Target, a DUF309 domain-containing protein from Paenibacillus: MSKYPQAYIDYLIYFHSQRDYFECHEVLEEYWKEHPNDPLATAYVGCIQVAVSLYHQRRGNLAGAVKMLQSALKNFIESDLIKLGIEPDDFRAQLTARLAQLTAPDFQYEDLNIPLADAELEEICVKQSIEKALMWQCYSDFSNTYLINKHTLRDRSVVIAERELSRQTKQAAKRVKE

Starting minibinder, 72 residues: MSEEQIRQNKFEVRAIILRWGYLDNIDPDIGRRFDEVVEEFERRRDNGQYDNEEDQALIAELRAILAEAEAQ

Predicted complex (target, then binder):
């Protein structure tokens, strides 16, 4: 039994083992909305914003990526990051360095790996990744245009009525969010 | 204003900001207006100004701007 919510573990696996930043956002936002009084709510918002920033970075929307990453840094405090099993100094330094890179004219996207300080959490993430036939801390597959463009493929303005249906009938997996 | 209402208004603003974060190609004027309202909401909290009618007015304005951006 993990002391971390399964939604947070799933976020970490999507983030590191699939580089599926759309699902990172979906799984953790659903958890956050269902737990509005969670003392880590602000930190979950920050985690979502890191994933959204990376989504924009891979697609070349650097202005959006910068705004999301700046907001994420404002949302993270040291005690919350420790409770999430993250090394706070390494993570802040990693994000701050990426923010500087995003404002440089020759930015080239590279994946990030969240620095986990809790070995038990990382073991859980590695184990569950293996169970799903995934590699922990894989590289982004830029040839996978579905993963890169997932938010635009799931048109948010069109999806209002449909996302409730697609979550319920998704045994066929043709759509839901959200 | 109760502590719970203060927290709920902050939660609502955060939810709007997360939906805003998905948008691409936002008209710069629309983007500027959104940022100004968020800054005003945050400024009021920094100054201890907690008034539910004023919070709800800013939230309604954020929702209107978000809808305008989504309609582009």
């Amino acid at each position: 039994m993990s002391k971390y919510p399964q939604a947070y573990i799933d976020y970490l696996i999507y983030f590191h083992s699939q580089r599926d930043y759309f699902e990172c956002h979906e799984v953790l936002e659903e958890y956050w909305k269902e737990h509005p009084n969670d003392p880590l709510a602000t930190a979950y918002v920050g985690c979502i914003q890191v994933a959204v920033s990376l989504y924009h970075q891979r697609r070349g929307n650097l202005a959006g990526a910068v705004k999301m990453l700046q907001s994420a840094l404002k949302n993270f405090i040291e005690s919350d990051l420790i409770k999430l099993g993250i090394e706070p100094d390494d993570f802040r330094a990693q994000l701050t360095a990426r923010l500087a890179q995003l404002t440089a004219p020759d930015f080239q996207y590279e994946d990030l790996n969240i620095p986990l300080a809790d070995a038990e959490l990382e073991e859980i993430c590695v184990k569950q990744s293996i169970e799903k036939a995934l590699m922990w801390q894989c590289y982004s597959d830029f040839s996978n245009t579905y993963l890169i463009n997932k938010h635009t493929l799931r048109d948010r303005s069109v999806v209002i009525a449909e996302r409730e249906l697609s979550r319920q009938t998704k045994q066929a997996a043709k759509r839901v969010k959200e | 204003m109760s502590e719970e209402q203060i927290r709920q208004n902050k939660f609502e603003v955060r939810a709007i900001i997360l939906r805003w974060g998905y948008l691409d190609n936002i008209d710069p004027d629309i983007g500027r207006r959104f940022d100004e309202v968020v800054e005003e909401f945050e400024r009021r909290r920094d100054n201890g100004q907690y008034d539910n009618e004023e919070d709800q007015a800013l939230i309604a304005e954020l929702r209107a701007i978000l809808a305008e951006a989504e309609a582009q």

The site was mostly helical. On the target, W32, P36, V45 and I48 offered a nonpolar patch, F22, H25, V52, Y55 and H151 a largely aromatic one, and H56, R59, N61 and K67 a set of polar and positive groups. The binder met it mainly through helix 1, with further contacts from the following loop and helix 2. All structures and binding outcomes described here were predicted by computation, and none was measured.

The first design made the substitution F11H in binder helix 1, where phenylalanine had rested against target W32 and P36. It came out ahead in the prediction and became the parent sequence, the best so far and the base for further substitutions. H11 kept both contacts, reached target K33 and formed a hydrogen bond to the W32 backbone. Histidine probably suited the spot by combining a flat ring with polar atoms.

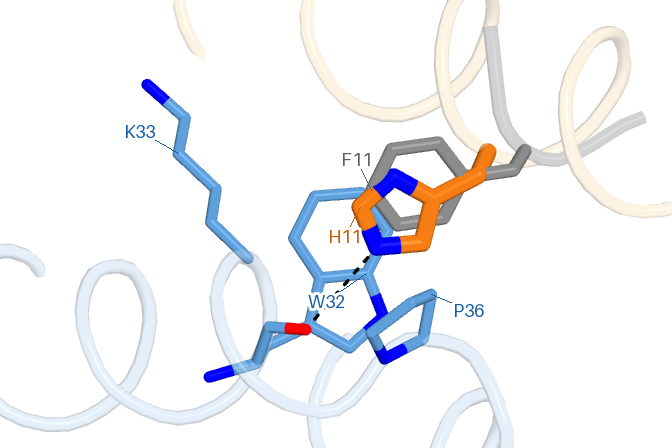
F11H beside target W32, K33 and P36, with the old side chain in gray, the new one in orange and target residues in blue. Dashes in these pictures mark polar contacts in a single prediction; only those that persist from model to model count as bonds in the text.

L23W replaced a binder loop leucine that had only grazed target H56 and N61. The design ranked worse and was set aside. W23 lay against target R163, while binder Y22 lost a hydrogen bond to the backbone of target Y21. Accommodating the large ring may have shifted the end of helix 1.

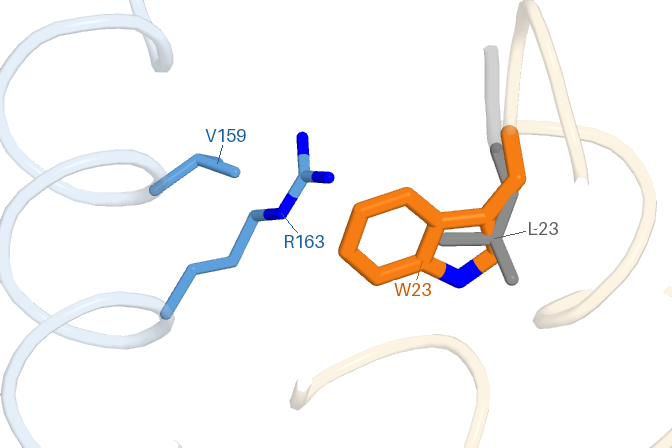
L23W with target V159 and R163, the old binder laid onto the new pose.

In helix 1, R14T shortened an arginine that had touched target W32 and T42 and made a hydrogen bond to the latter. By the model, this design was more likely to bind, and R14T was carried forward. T14 gave up T42 and sat against target W32 and V45. A compact side chain with a methyl group plausibly fitted this nonpolar patch better than a long, charged one.

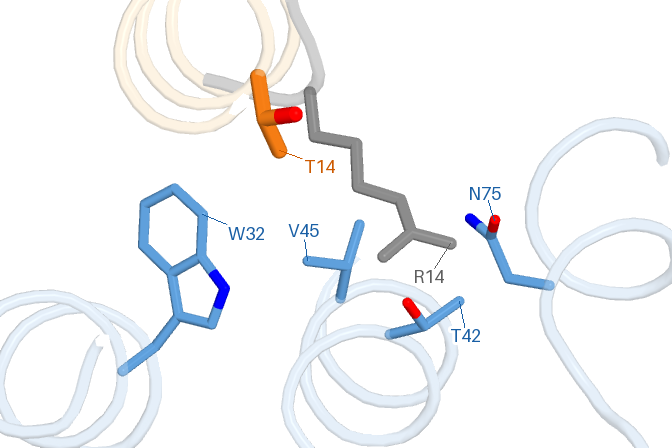
R14T among target W32, T42, V45 and N75.

D35K reversed the charge of a helix 2 aspartate that had formed a salt bridge with target K67. It fell far behind the parent sequence in the prediction, so D35 stayed. The binder could no longer be placed on the target with confidence, leaving no new contacts to interpret. The likely cause was an attractive charge pair turning repulsive.

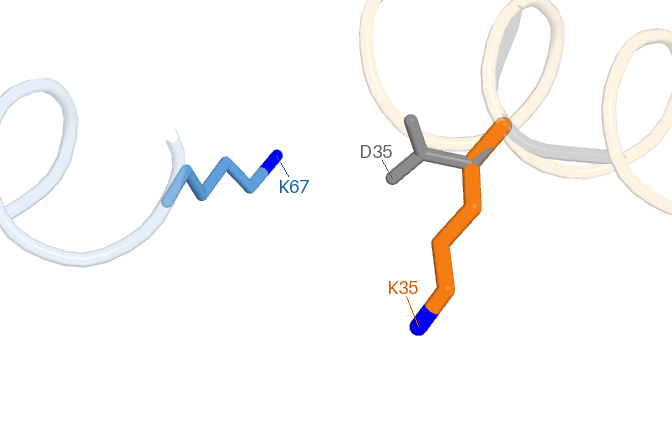
D35K near target K67, the variant laid onto the earlier design's pose.

W20Y+Y22M changed two aromatic residues in helix 1. Binder W20 had no consistent target partner, while Y22 had touched target H25 and H151, with a hydrogen bond to H25. The pair ranked better, and both entered the parent sequence. Y20 also lacked a consistent partner, but M22 nestled among target F22, H25, V52, Y55 and H151. Binder L18 gained contact with target V45, and binder D24 settled against target N61 while losing its hydrogen bond to H56. Flexible methionine may have fitted the aromatic patch better, although neither substitution was tested alone.

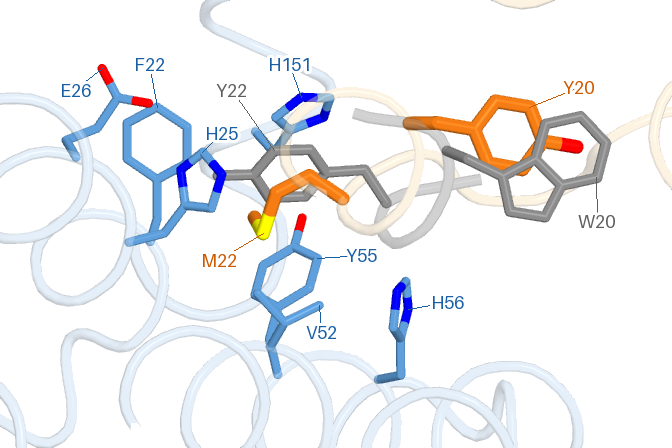
W20Y+Y22M with target F22, H25, E26, V52, Y55, H56 and H151.

The next design was H11F+D24R. Binder H11 had been lying against target W32 and P36, and the loop residue D24 had made a salt bridge with target R59 and a hydrogen bond to N61. The model rated the design far less likely to bind, and it was dropped. F11 kept the same partners. R24 found hydrogen bonds to target H151 and the N149 backbone and touched Y55, but brought positive charge close to R59, and binder M22 lost contact with H151. Repulsion was a plausible cause, though undoing F11H may have contributed.

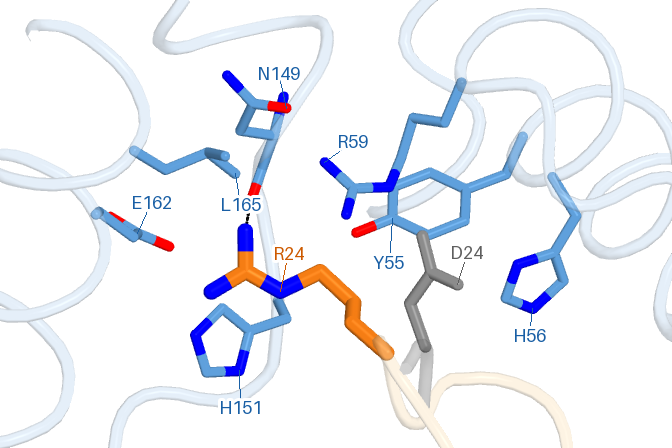
D24R with target Y55, H56, R59, N149, H151, E162 and L165.

R19G removed a helix 1 side chain that had only brushed target H25. The ranking hardly moved, and the parent sequence was retained. G19 made no lasting target contact, and the arginine had apparently added little to the interface.

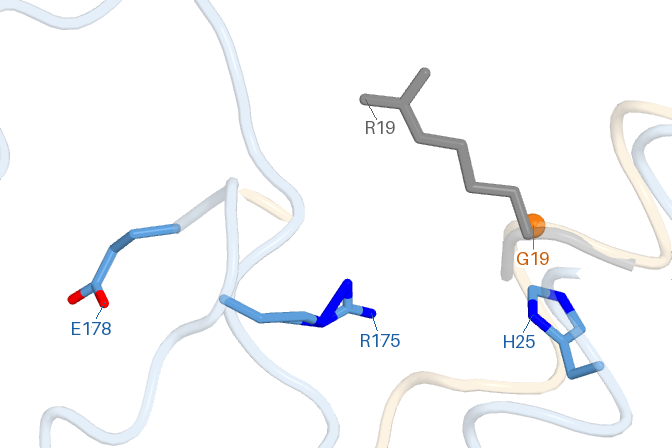
R19G with target H25, R175 and E178.

G21T added a side chain near the end of helix 1, where the glycine backbone had formed a hydrogen bond with target H56. This design came out behind in the prediction and was not kept. T21 preserved that bond and touched target M68, but binder L18 lost its contact with target V45, and D24 no longer nestled against target N61. The branched side chain may have nudged the helix out of position.

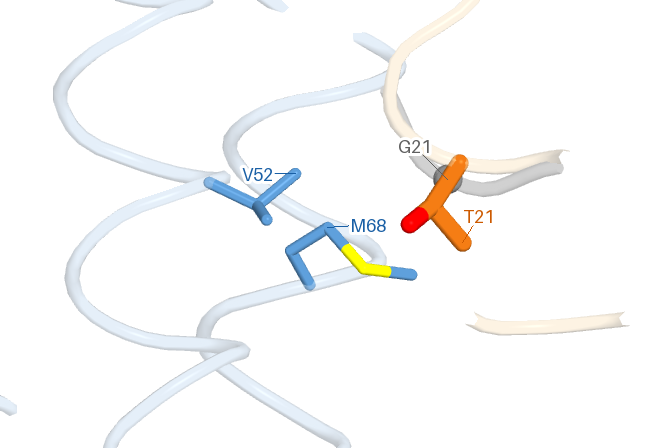
G21T beside target V52 and M68.

At the binder's C terminus, Q72D replaced a glutamine in marginal contact with target R156. It ranked about level with the parent sequence, which stayed unchanged. D72 found no regular partner, suggesting that a negative charge had little to offer this far from the main interface.

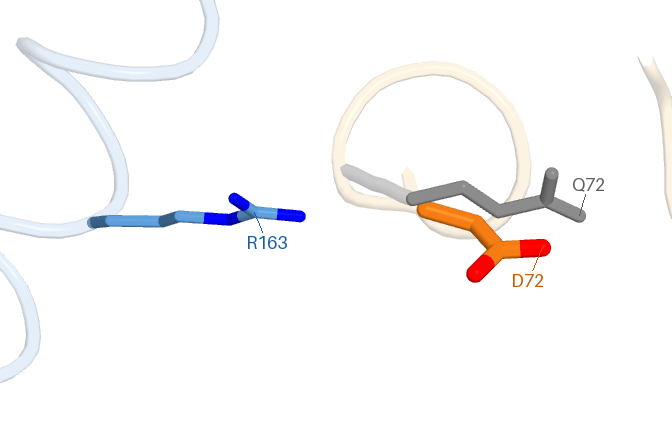
Q72D with target R163.

M22R+D24H altered both the methionine in the target's aromatic patch and the aspartate paired with target R59 and N61. The design ranked far worse, and neither substitution was kept. R22 touched target H25 and H151 and formed a salt bridge with E26, H24 lay against target R59 and T152, and binder L18 lost target W32. Reduced nonpolar contact or the missing R59 salt bridge could have been responsible, and this design alone could not separate them.

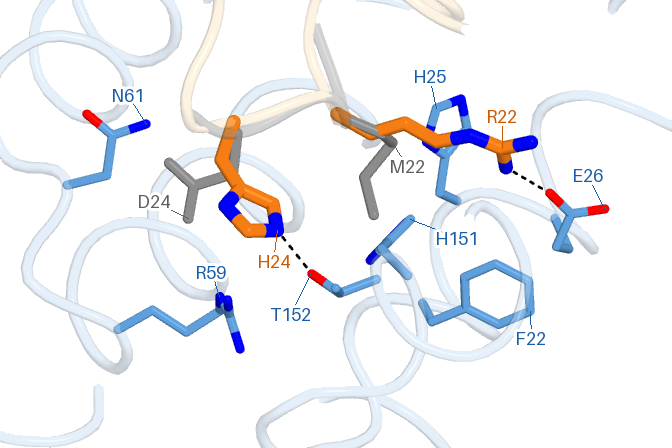
M22R+D24H with target F22, H25, E26, R59, N61, H151 and T152.

In helix 3, A71T changed an alanine with no consistent target contact. The model found it about as likely to bind as the parent sequence, so A71 remained. Threonine did not engage the target either, as expected for a position outside the interface.

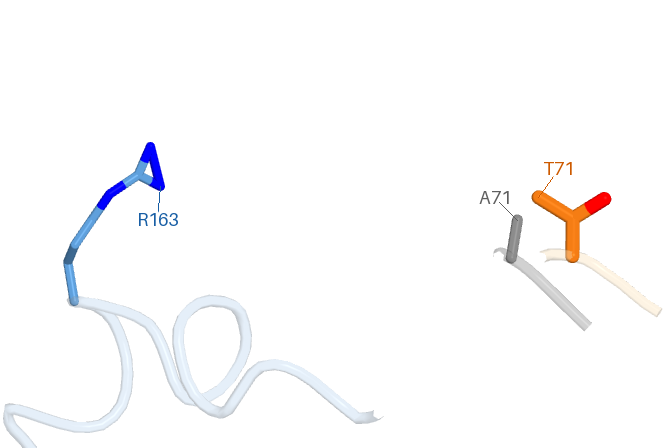
A71T with target R163.

M22T put a short side chain where binder methionine had reached target F22, H25, V52, Y55 and H151. The prediction was roughly a tie, and M22 was retained. T22 held only V52 and H151, while binder L18 traded target W32 for Q49. Broad coverage of the aromatic patch therefore seemed dispensable, which weakened it as an explanation for the gain from W20Y+Y22M.

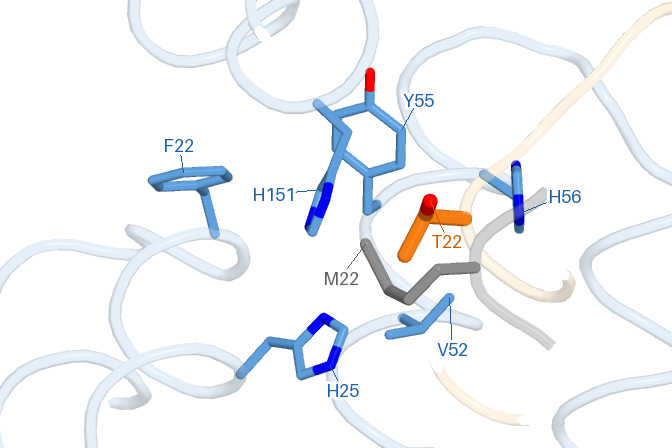
M22T among target F22, H25, V52, Y55, H56 and H151.

Q72H returned to the binder's terminal glutamine, which had scarcely met target R156. It made no real difference to the ranking and was not adopted. Like aspartate, histidine formed no lasting contact here, probably because the terminus was too peripheral.

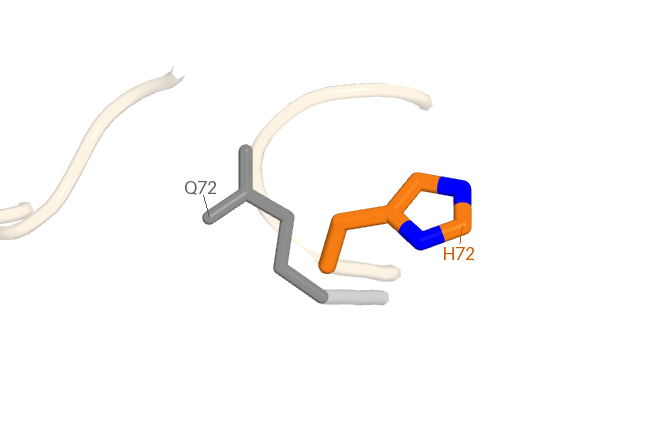
Q72H, with no target residue close enough to be drawn.

L18M exchanged a helix 1 leucine that had pressed against target E29, W32, V45 and I48 and made a backbone hydrogen bond to H25. By the model, the design was less likely to bind, so leucine stayed. M18 touched the same side chains, but the hydrogen bond was absent. Branched leucine may have held this part of the helix more precisely than flexible methionine.

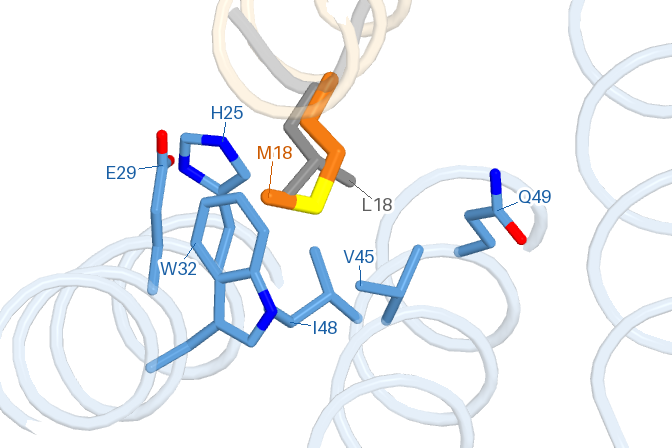
L18M among target H25, E29, W32, V45, I48 and Q49.

M22W+Q72M enlarged the binder residue in the aromatic patch and replaced the terminal glutamine that had skimmed target R156. The design came out about even, leaving the parent sequence in place. W22 kept all of methionine's partners and added a hydrogen bond to target H25, while M72 had no regular contact. Binder L18 also reached target Q49, and D24 regained its hydrogen bond to target H56. The contacts did not explain why these additions brought no gain.

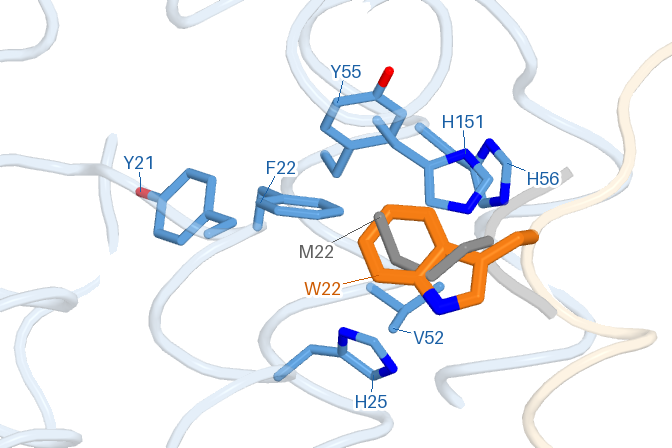
M22W with target Y21, F22, H25, V52, Y55, H56 and H151.

M22R was then made alone, again replacing the methionine that touched target F22, H25, V52, Y55 and H151. It ranked about the same as the parent sequence and was not carried forward. R22 kept H25 and formed a salt bridge with target E26, perhaps offsetting any cost of the lost contacts. The large drop with M22R+D24H thus pointed to D24H, either by itself or in combination with the arginine.

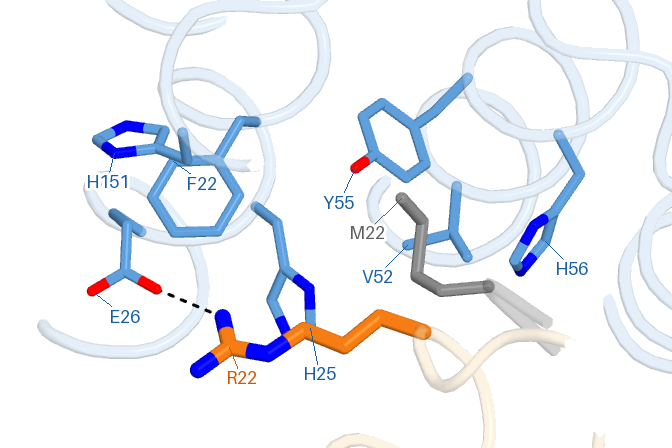
M22R with target F22, H25, E26, V52, Y55, H56 and H151.

G21Y placed an aromatic ring at the binder glycine whose backbone bonded to target H56. The prediction put it behind the parent sequence, and glycine remained. Y21 kept the hydrogen bond and reached target G64, K67 and M68, but binder L18 lost target W32 and D24 lost its close fit against target N61. As with threonine, added bulk appeared to win local contacts at the expense of neighboring ones.

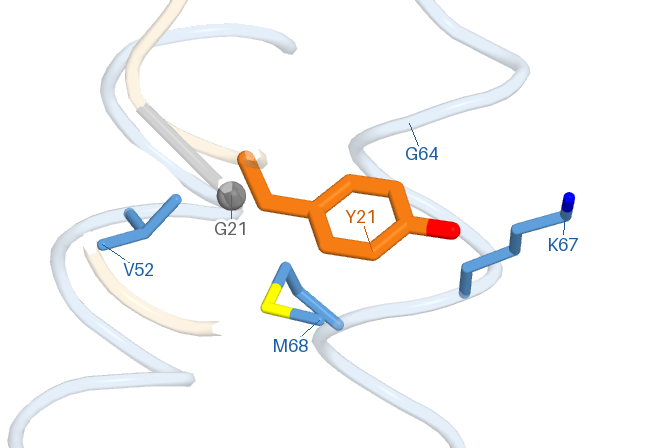
G21Y beside target V52, G64, K67 and M68.

H11V swapped the binder histidine lying against target W32 and P36 for a small, branched residue. It ranked worse, and H11 was kept. V11 touched only W32, probably lacking the reach of a ring to cover P36 as well.

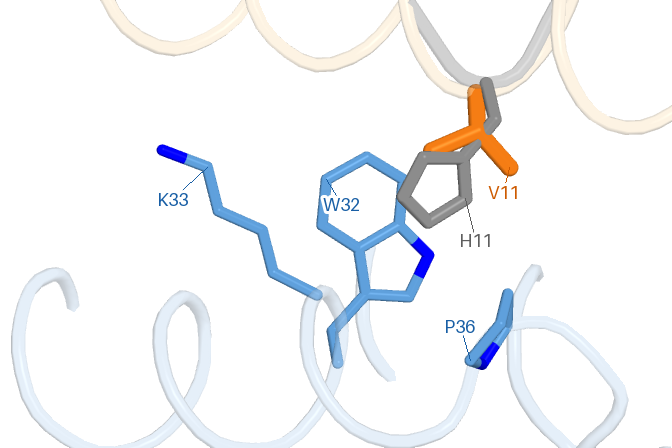
H11V beside target W32, K33 and P36.

The best design overall was F11H+R14T+W20Y+Y22M. It ranked far better than the starting minibinder, and its interface was predicted with confidence.

Final sequence: MSEEQIRQNKHEVTAIILRYGMLDNIDPDIGRRFDEVVEEFERRRDNGQYDNEEDQALIAELRAILAEAEAQ

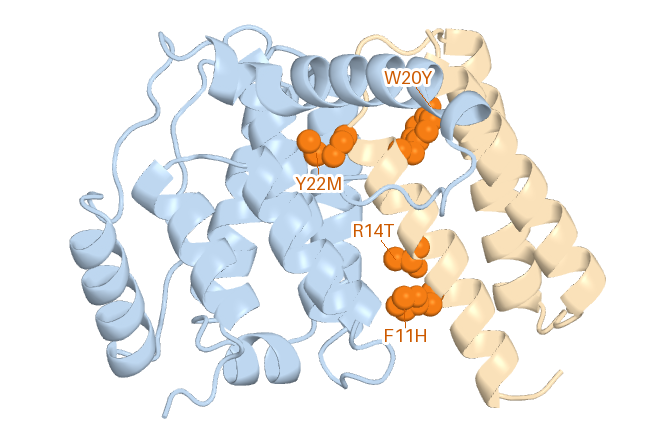
The final complex, with the target in pale blue, the binder in pale orange and the side chains that differ from the start as orange spheres.

Taken together, the predictions favored a binder whose first helix fitted closely against the nonpolar patch around target W32. At binder position 11 they preferred a ring spanning target W32 and P36, with histidine ahead of both phenylalanine and the smaller valine. Compact threonine was preferred to arginine at 14, and leucine to methionine at 18. Glycine was favored at 21, where the backbone bonded to target H56. Binder position 22 faced the aromatic patch but was permissive, with methionine, threonine, arginine and tryptophan (the last alongside Q72M) ranking alike.

The predictions also favored acidic partners for the target's positive residues, with binder D24 facing target R59 and binder D35 facing target K67. Every design that ranked far worse had lost one of these aspartates, although D24 was only changed together with another residue. The changes to avoid, by the model, were removing or reversing those charges, adding a side chain at binder position 21 and placing tryptophan at 23. The substitutions tried at binder positions 19, 71 and 72 made little difference.